The target is a bacterial protein of the DUF2480 family, or possibly one domain of it. The site of interest is a largely hydrophobic helical face, with a second helix on one side and beta strands on the other. The binder is a nanobody, numbered sequentially along its chain. No experiment stands behind the structures or outcomes here; all are predictions.

Target: MNFTIIDINDMLDKGIFKEDAFIAQAEQIDWALYKDKKILIRGCLSSIIPPWAYMILTGKLAAIAQSIRFGNEHDHIIILRKKNS

Starting nanobody: QVQLVESGGGLVQAGGSLRLSCTASGRTSSIKNMAWFRQAPGKEREFLATVGWDSDYTYYMDSVKGRFTISRDKGKNTVYLQMDSLKPEDTAVYYCTALLSGRIAPDYWGQGTQVTVSS

Computed backbone of the complex, before any changes:
């Protein structure tokens, strides 16, 4: 099973979660490329991610992704799945 | 656990306004963030806006930015969506959702309130 990865570590500023850096990254992503993809959001071990950031990621993908999971390739939970796929 | 109840939907002419409310009950002290989504017939749920509970952080999707305003009243455990300049394309069931402390996804959803915008 192949996932398209969104790694929260790539959205940090030098390993630190910063509001403006996260929003800038989220606005620069071409979300259309994730249409109908099985998405794995890989978490961050080195920084605390605020709840609104998870809400934004889920929201950006909700209408377009085939499915959204959080975790890693071997141990993940499903967040959202299209019902008609 | 938390229960969410939406209200304020109805029929409105294009260009009109509506204000939606969503009141939370139960273990509301765990709420960290609330949001509005909508779902039109035959379409997937669409994220619209979110607001932080302990902070005033707000975020809007481009489709509603400038027309919709999210706000909250912590004392009433209520989130609002003020919808202005409504278009027929805004016709949908509107859902509120809550993200609780220690969660990474919105697990609690209201039953929705219908908004119908006629031309």
């Amino acid at each position: 099973m192949n996932f398209t990865i969104i790694d929260i570590n790539d959205m940090l500023d030098k390993g630190i979660f910063k509001e403006d850096a996260f929003i800038a990254q989220a606005e620069q992503i071409d979300w259309a490329l994730y249409k109908d993809k099985k998405i794995l959001i890989r978490g961050c071990l080195s920084s605390i991610i605020p709840p609104w950031a998870y809400m934004i990621l889920t929201g950006k993908l909700a209408a377009i992704a085939q499915s959204i999971r959080f975790g890693n390739e071997h141990d993940h939970i499903i967040i959202l799945r299209k019902k008609n796929s | 656990q938390v229960q969410l109840v939406e209200s304020g939907g109805g029929l409105v002419q294009a260009g009109g306004s509506l204000r939606l409310s969503c009141t939370a009950s139960g273990r509301t002290s765990s709420i960290k963030n609330m949001a509005w989504f909508r779902q039109a017939p035959g379409k997937e749920r669409e994220f619209l806006a979110t607001v932080g509970w302990d902070s005033d952080y707000t975020y809007y999707m481009d489709s509603v930015k400038g027309r919709f305003t999210i706000s909250r009243d912590k004392g009433k455990n209520t989130v609002y969506l003020q919808m202005d300049s409504l278009k027929p394309e805004d016709t949908a069931v509107y859902y509120c959702t809550a993200l609780l402390s220690g969660r990474i996804a919105p697990d609690y959803w209201g039953q929705g309130t219908q908004v119908t915008v006629s031309s």

At the start, the nanobody's Asn33, Ala35, Thr50, Leu99 and Pro106 gather around the target's Met55, on the central helix. In CDR2, binder residues Tyr57 and Tyr59 reach toward the neighboring helix, while Ile104 and Ala105 of CDR3 lie against the strands. Each candidate is built on the best design so far, and all changes are in the binder.

With A35W+Y59M, the nanobody is predicted to bind far more loosely. No reliable pose emerges. Ala35 in CDR1 sits against the target's Met55, where tryptophan may not fit. Methionine at 59 also gives up the tyrosine's hydrogen bonds to target Glu27 and Lys60, so either change could be responsible.

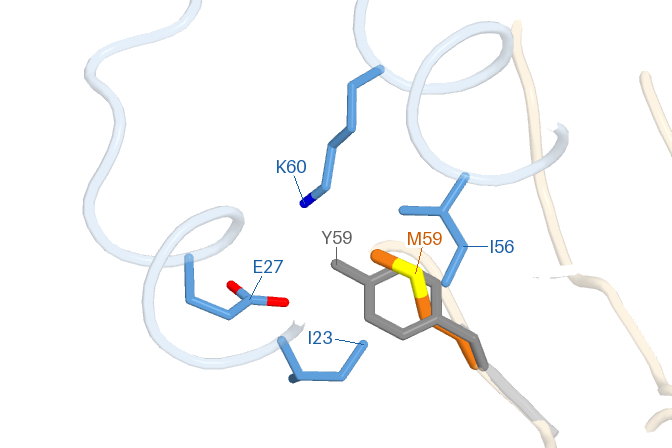
Y59M overlaid on the earlier pose near Ile23, Glu27, Ile56 and Lys60, with the old side chain gray, the new one orange and target residues blue. Only one of the repeated predictions is pictured each time, with dashes for its possible hydrogen bonds; the discussion ignores those that don't recur across predictions.

In this binder, Y57R+P106E sharply reduces predicted binding. The model cannot settle on a complex. Tyr57 normally lies against target Glu19, Ile23 and Trp52, and Pro106 against Met55. Both changes put charge on largely nonpolar surface, a plausible cost even with Glu19 near the arginine.

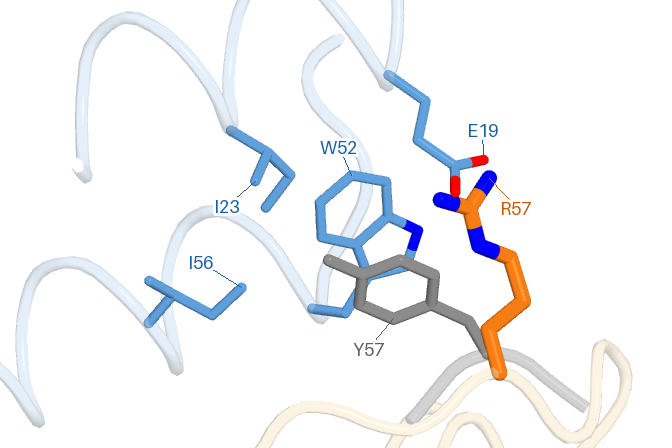
Y57R overlaid on the earlier pose, by target Glu19, Ile23, Trp52 and Ile56.

For L99T+L100E, binding is expected to fall far below that of the best design so far. In CDR3, Leu99 covers target Pro51 and Met55, while Leu100 has no lasting contact. The variant has no dependable pose, leaving it unclear whether lost packing or the new charge matters more.

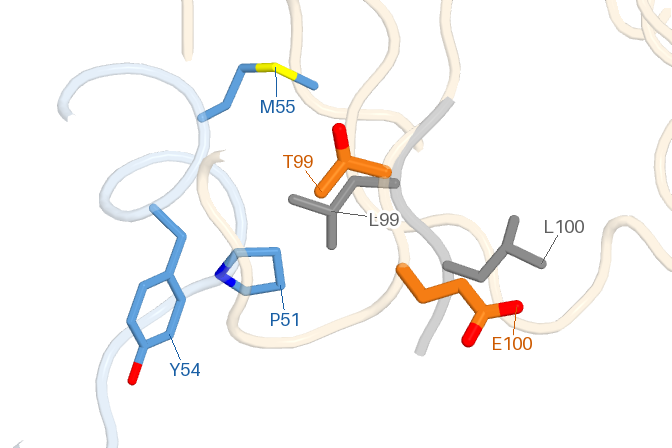
L99T+L100E overlaid on the earlier pose, near target Pro51, Tyr54 and Met55.

The T50A+Y57K variant probably binds much worse, going by the prediction. Its placement is uncertain. Alanine offers target Met55 less surface than Thr50 does, and a flexible lysine is presumably a poor substitute for an aromatic ring beside target Trp52.

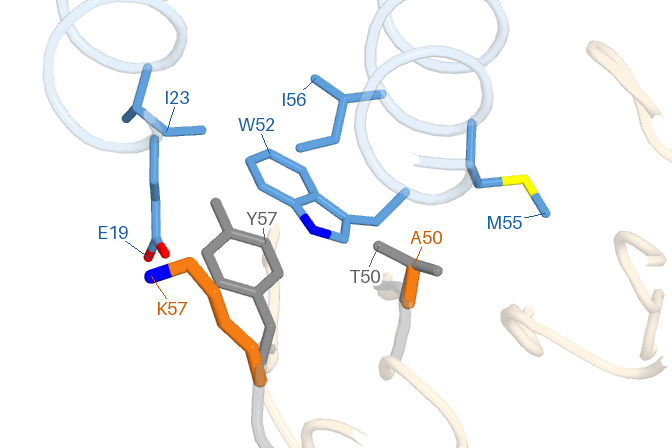
T50A+Y57K overlaid on the earlier pose, with target Ile23, Trp52 and Met55.

As for S29F+P106Q, the model predicts much looser binding. It finds no convincing arrangement. Ser29 in CDR1 has no regular partner on the target, whereas Pro106 touches Met55. Glutamine puts a longer, polar group at that greasy spot, though the phenylalanine could also disturb its own loop.

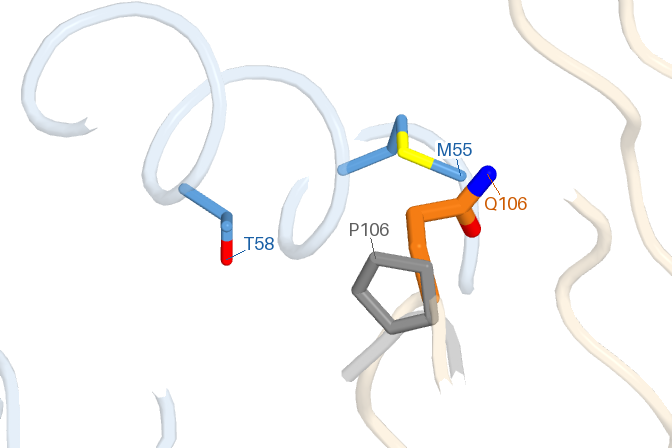
P106Q overlaid on the earlier pose, beside target Met55 and Thr58.

T50D+Y57S cuts predicted binding steeply. Again the pose is unresolved. Aspartate brings a charge up to target Met55, where shedding water would be costly, and serine is probably too short to span Glu19, Ile23 and Trp52 as Tyr57 does.

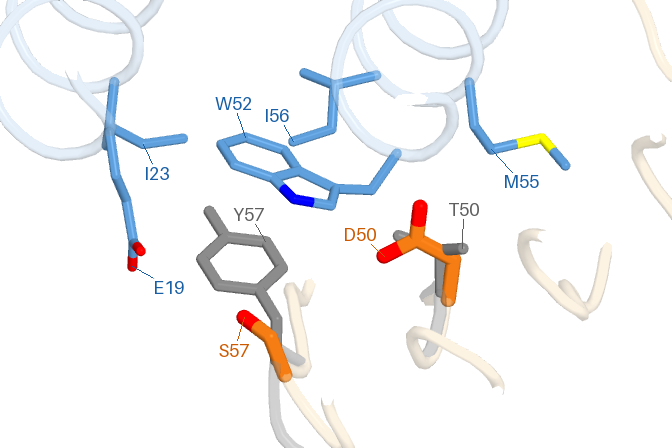
T50D+Y57S overlaid on the earlier pose, among target Glu19, Ile23, Trp52 and Met55.

With Y59D+T97D, binding is expected to decrease greatly. No trustworthy complex forms. Aspartate at 59 loses the ring that rests on target Ile23 and Ile56, and may repel Glu27. Thr97, at the base of CDR3, only grazes Met55, but its replacement adds another charge near that hydrophobic residue.

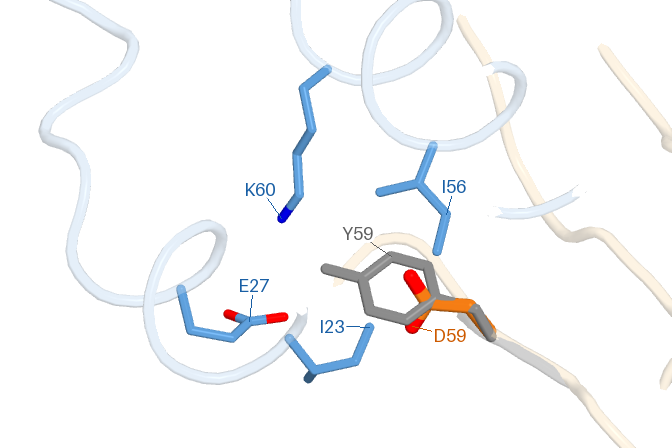
Y59D overlaid on the earlier pose, facing target Ile23, Glu27, Ile56 and Lys60.

The T50F+A105V variant likely binds far worse, according to the model. It cannot be placed with confidence. Thr50 meets target Met55 and Ala105 meets Ile79. Both replacements are hydrophobic but larger, so crowding is a reasonable guess.

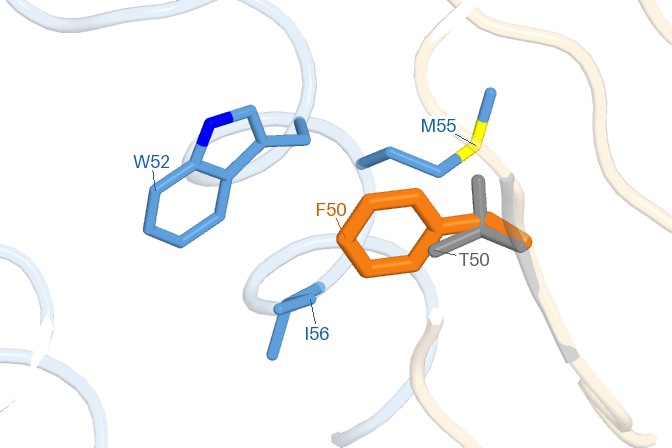
T50F overlaid on the earlier pose, next to target Trp52, Met55 and Ile56.

With L99V+R103A, the nanobody is predicted to bind more tightly. Valine only brushes target Pro51 and Met55, which leucine covered, and position 103 has no lasting contact before or after. Meanwhile the framework's Phe47 gains packing against Met55. Trimming CDR3 may let the nanobody seat better, though neither change can be credited alone. Both are carried forward.

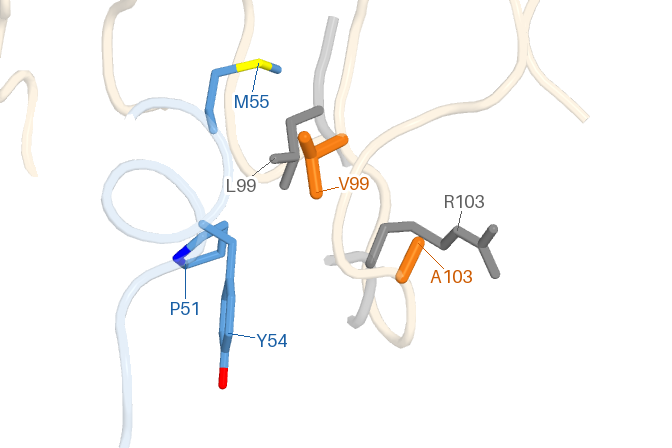
L99V+R103A near target Pro51, Tyr54 and Met55.

In this binder, V99T+L100E greatly reduces computed binding. No clear pose survives. Threonine is about the size of valine, which only skims target Pro51 and Met55, and Leu100 still lacks a steady partner. The contacts do not explain so large a loss.

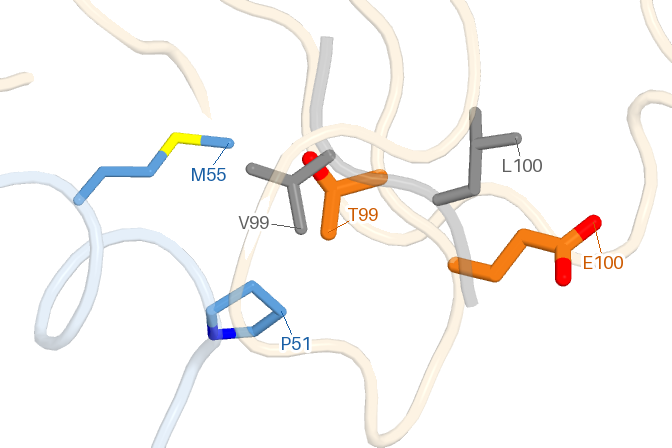
V99T+L100E near target Pro51 and Met55.

For G102P+D107Q, binding is expected to increase relative to the best design so far. Neither CDR3 position holds a steady target contact before or after, so the contacts offer no explanation. Proline may stiffen the loop, and glutamine removes a negative charge. The pair is kept.

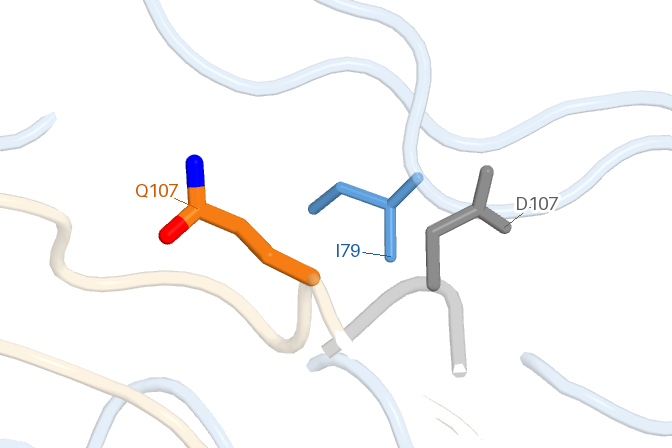
D107Q, shown with target Ile79.

The S55G+V99T variant probably binds worse, the model suggests. Glycine loses the light touch of the binder's Ser55 on target Trp52, and Thr99 grazes only Met55. The pose shifts, with CDR1 losing its packing on Pro51, Trp52 and Met55. Framework Glu44 gains a salt bridge to target Lys60 but also approaches the like-charged Glu27.

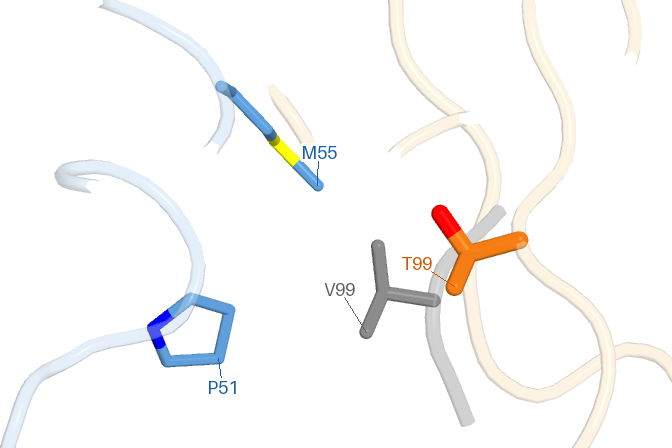
V99T beside target Pro51 and Met55.

As for A35Y+I104Y, binding is predicted to be far looser. The complex becomes ill-defined. Tyrosine at 35, like tryptophan earlier, may be too big beside target Met55. The other ring replaces Ile104, which nestles against target Tyr54 and Phe70, and could crowd that spot too.

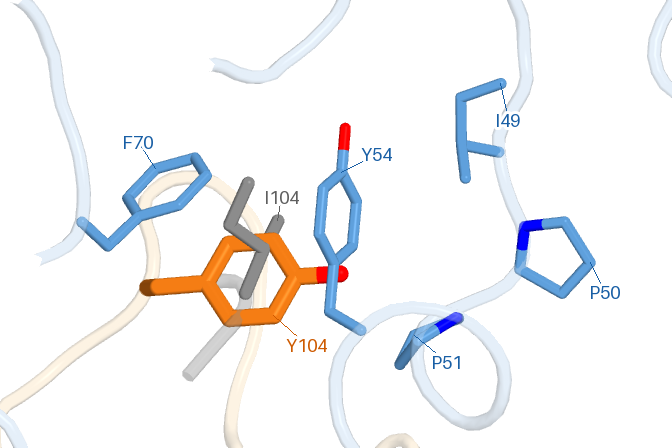
I104Y overlaid on the earlier pose, near target Pro51, Tyr54 and Phe70.

N33F+S101R reduces predicted binding. Asn33 touches target Pro51, Trp52 and Met55; phenylalanine misses Trp52, and position 101 still has no regular contact. The nanobody shifts, its Lys32 leaving Pro51 and its Glu44 trading target Ala63 and Lys82 for Trp31 and a salt bridge with Lys60. The added bulk may be pushing CDR1 out of place.

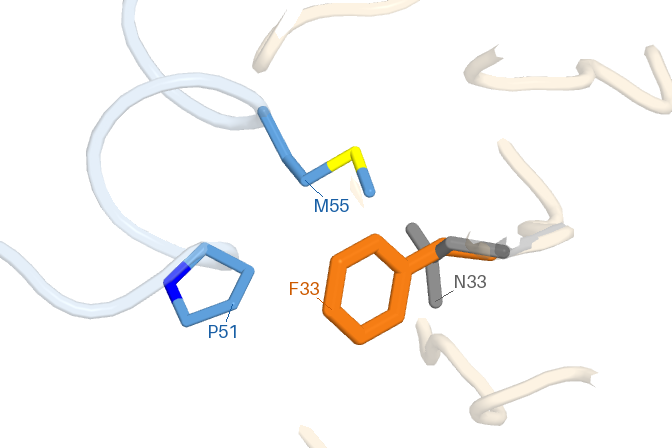
N33F by target Pro51 and Met55, with the old binder overlaid on the new pose.

With G52E+Y59K, binding is expected to drop far below that of the best design so far. No credible pose remains. The binder's Gly52 lies just against target Trp52, perhaps with little room for a side chain. Lysine at 59 could pair with target Glu27, but it lacks the ring and faces the like-charged Lys60.

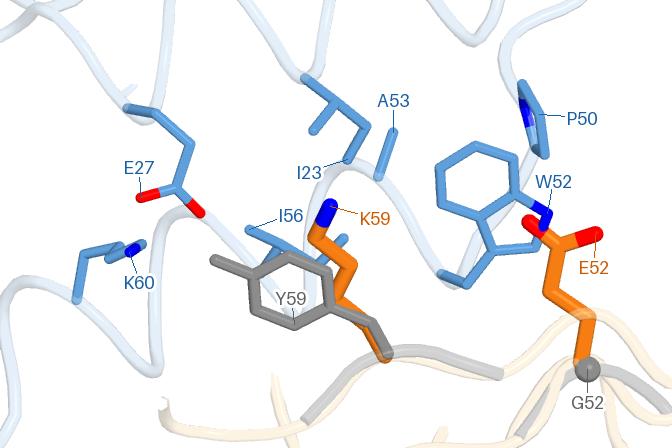
G52E+Y59K overlaid on the earlier pose, near target Glu27, Trp52, Ile56 and Lys60.

The G52M+Y59I variant is computed to bind much worse. Uncharged replacements at the same positions also leave the pose undetermined, suggesting that charge is not the whole story. Methionine adds bulk near target Trp52, and isoleucine cannot reproduce the tyrosine's hydrogen bonds.

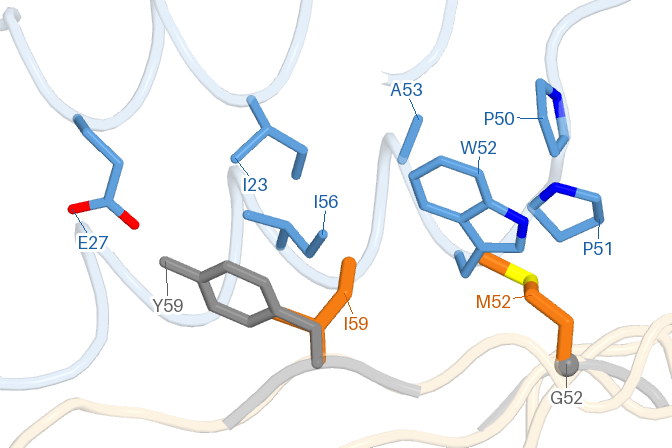
G52M+Y59I overlaid on the earlier pose, near target Ile23, Glu27, Trp52 and Ile56.

With N33W+Y59M, the nanobody is predicted to bind far more loosely. It adopts a shifted pose in which Trp33 keeps only target Pro51, while Met59 lands on Trp52 and loses the tyrosine's contacts. Binder Glu44 forms a salt bridge with Lys60 and Arg45 a backbone hydrogen bond with target Gly59, which apparently do not compensate.

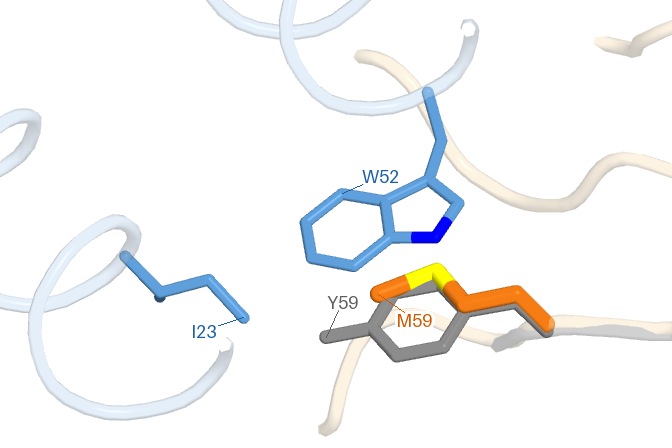
Y59M near target Ile23 and Trp52, with the old binder overlaid on the new pose.

In this binder, V99T+P106A boosts predicted binding. Thr99 and Ala106 only graze target Met55, whereas Pro106 had been resting on Met55, Thr58 and Ile79. CDR3 rearranges its contacts: Ala105 moves from Ile79 onto Met55 and Thr58, and Ala103 reaches Phe70 as Ile104 leaves Tyr54 and Phe70. Replacing proline with a small residue may allow this repacking. Thr99 also appears in weaker candidates, so the gain belongs to the pair, and both changes stay.

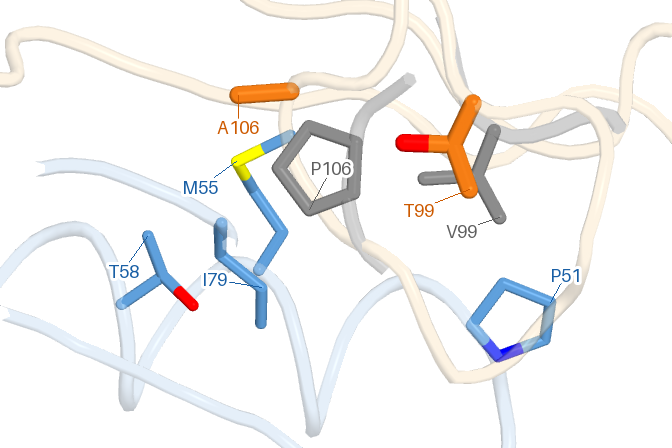
V99T+P106A among target Pro51, Met55, Thr58 and Ile79.

That candidate is the best overall, with a confidently modelled interface and far better predicted binding than the start. It carries L99T+G102P+R103A+P106A+D107Q, all in CDR3.

Final nanobody: QVQLVESGGGLVQAGGSLRLSCTASGRTSSIKNMAWFRQAPGKEREFLATVGWDSDYTYYMDSVKGRFTISRDKGKNTVYLQMDSLKPEDTAVYYCTATLSPAIAAQYWGQGTQVTVSS

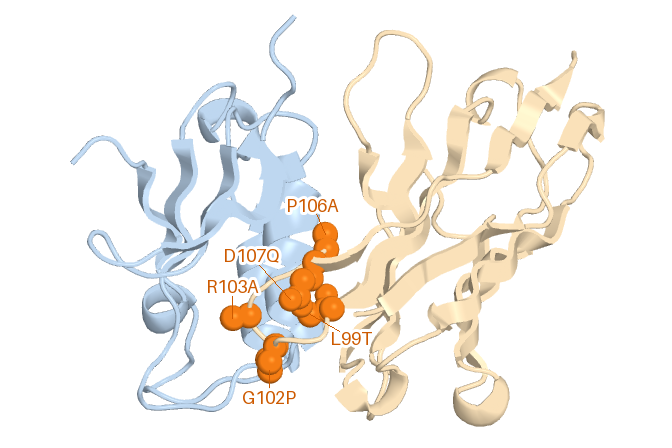
The final complex, with the target pale blue, the binder pale orange and the changed side chains as orange spheres.

So what does this target want? The predictions favor a snug, uncharged surround for its Met55, made from the binder's small Ala35, Thr50 and Ala105 and the framework rings of Phe37 and Phe47. They favor tyrosine at 57, against target Glu19 and Trp52, and at 59, where the ring covers Ile23 and Ile56 and the residue hydrogen-bonds to Glu27 and Lys60. In CDR3 they favor compact, neutral side chains, with Pro102 on target Pro51, Ala103 on Tyr54 and Phe70, and Ile104 on Ile77.

The predictions disfavor large rings at binder positions 33, 35 and 50, long side chains at 52, new charges near the central helix and the loss of either tyrosine. A new salt bridge is no reassurance when the pose slides to make it. Because every candidate combines changes, these preferences are inferred from pairs and remain unproven for any single residue.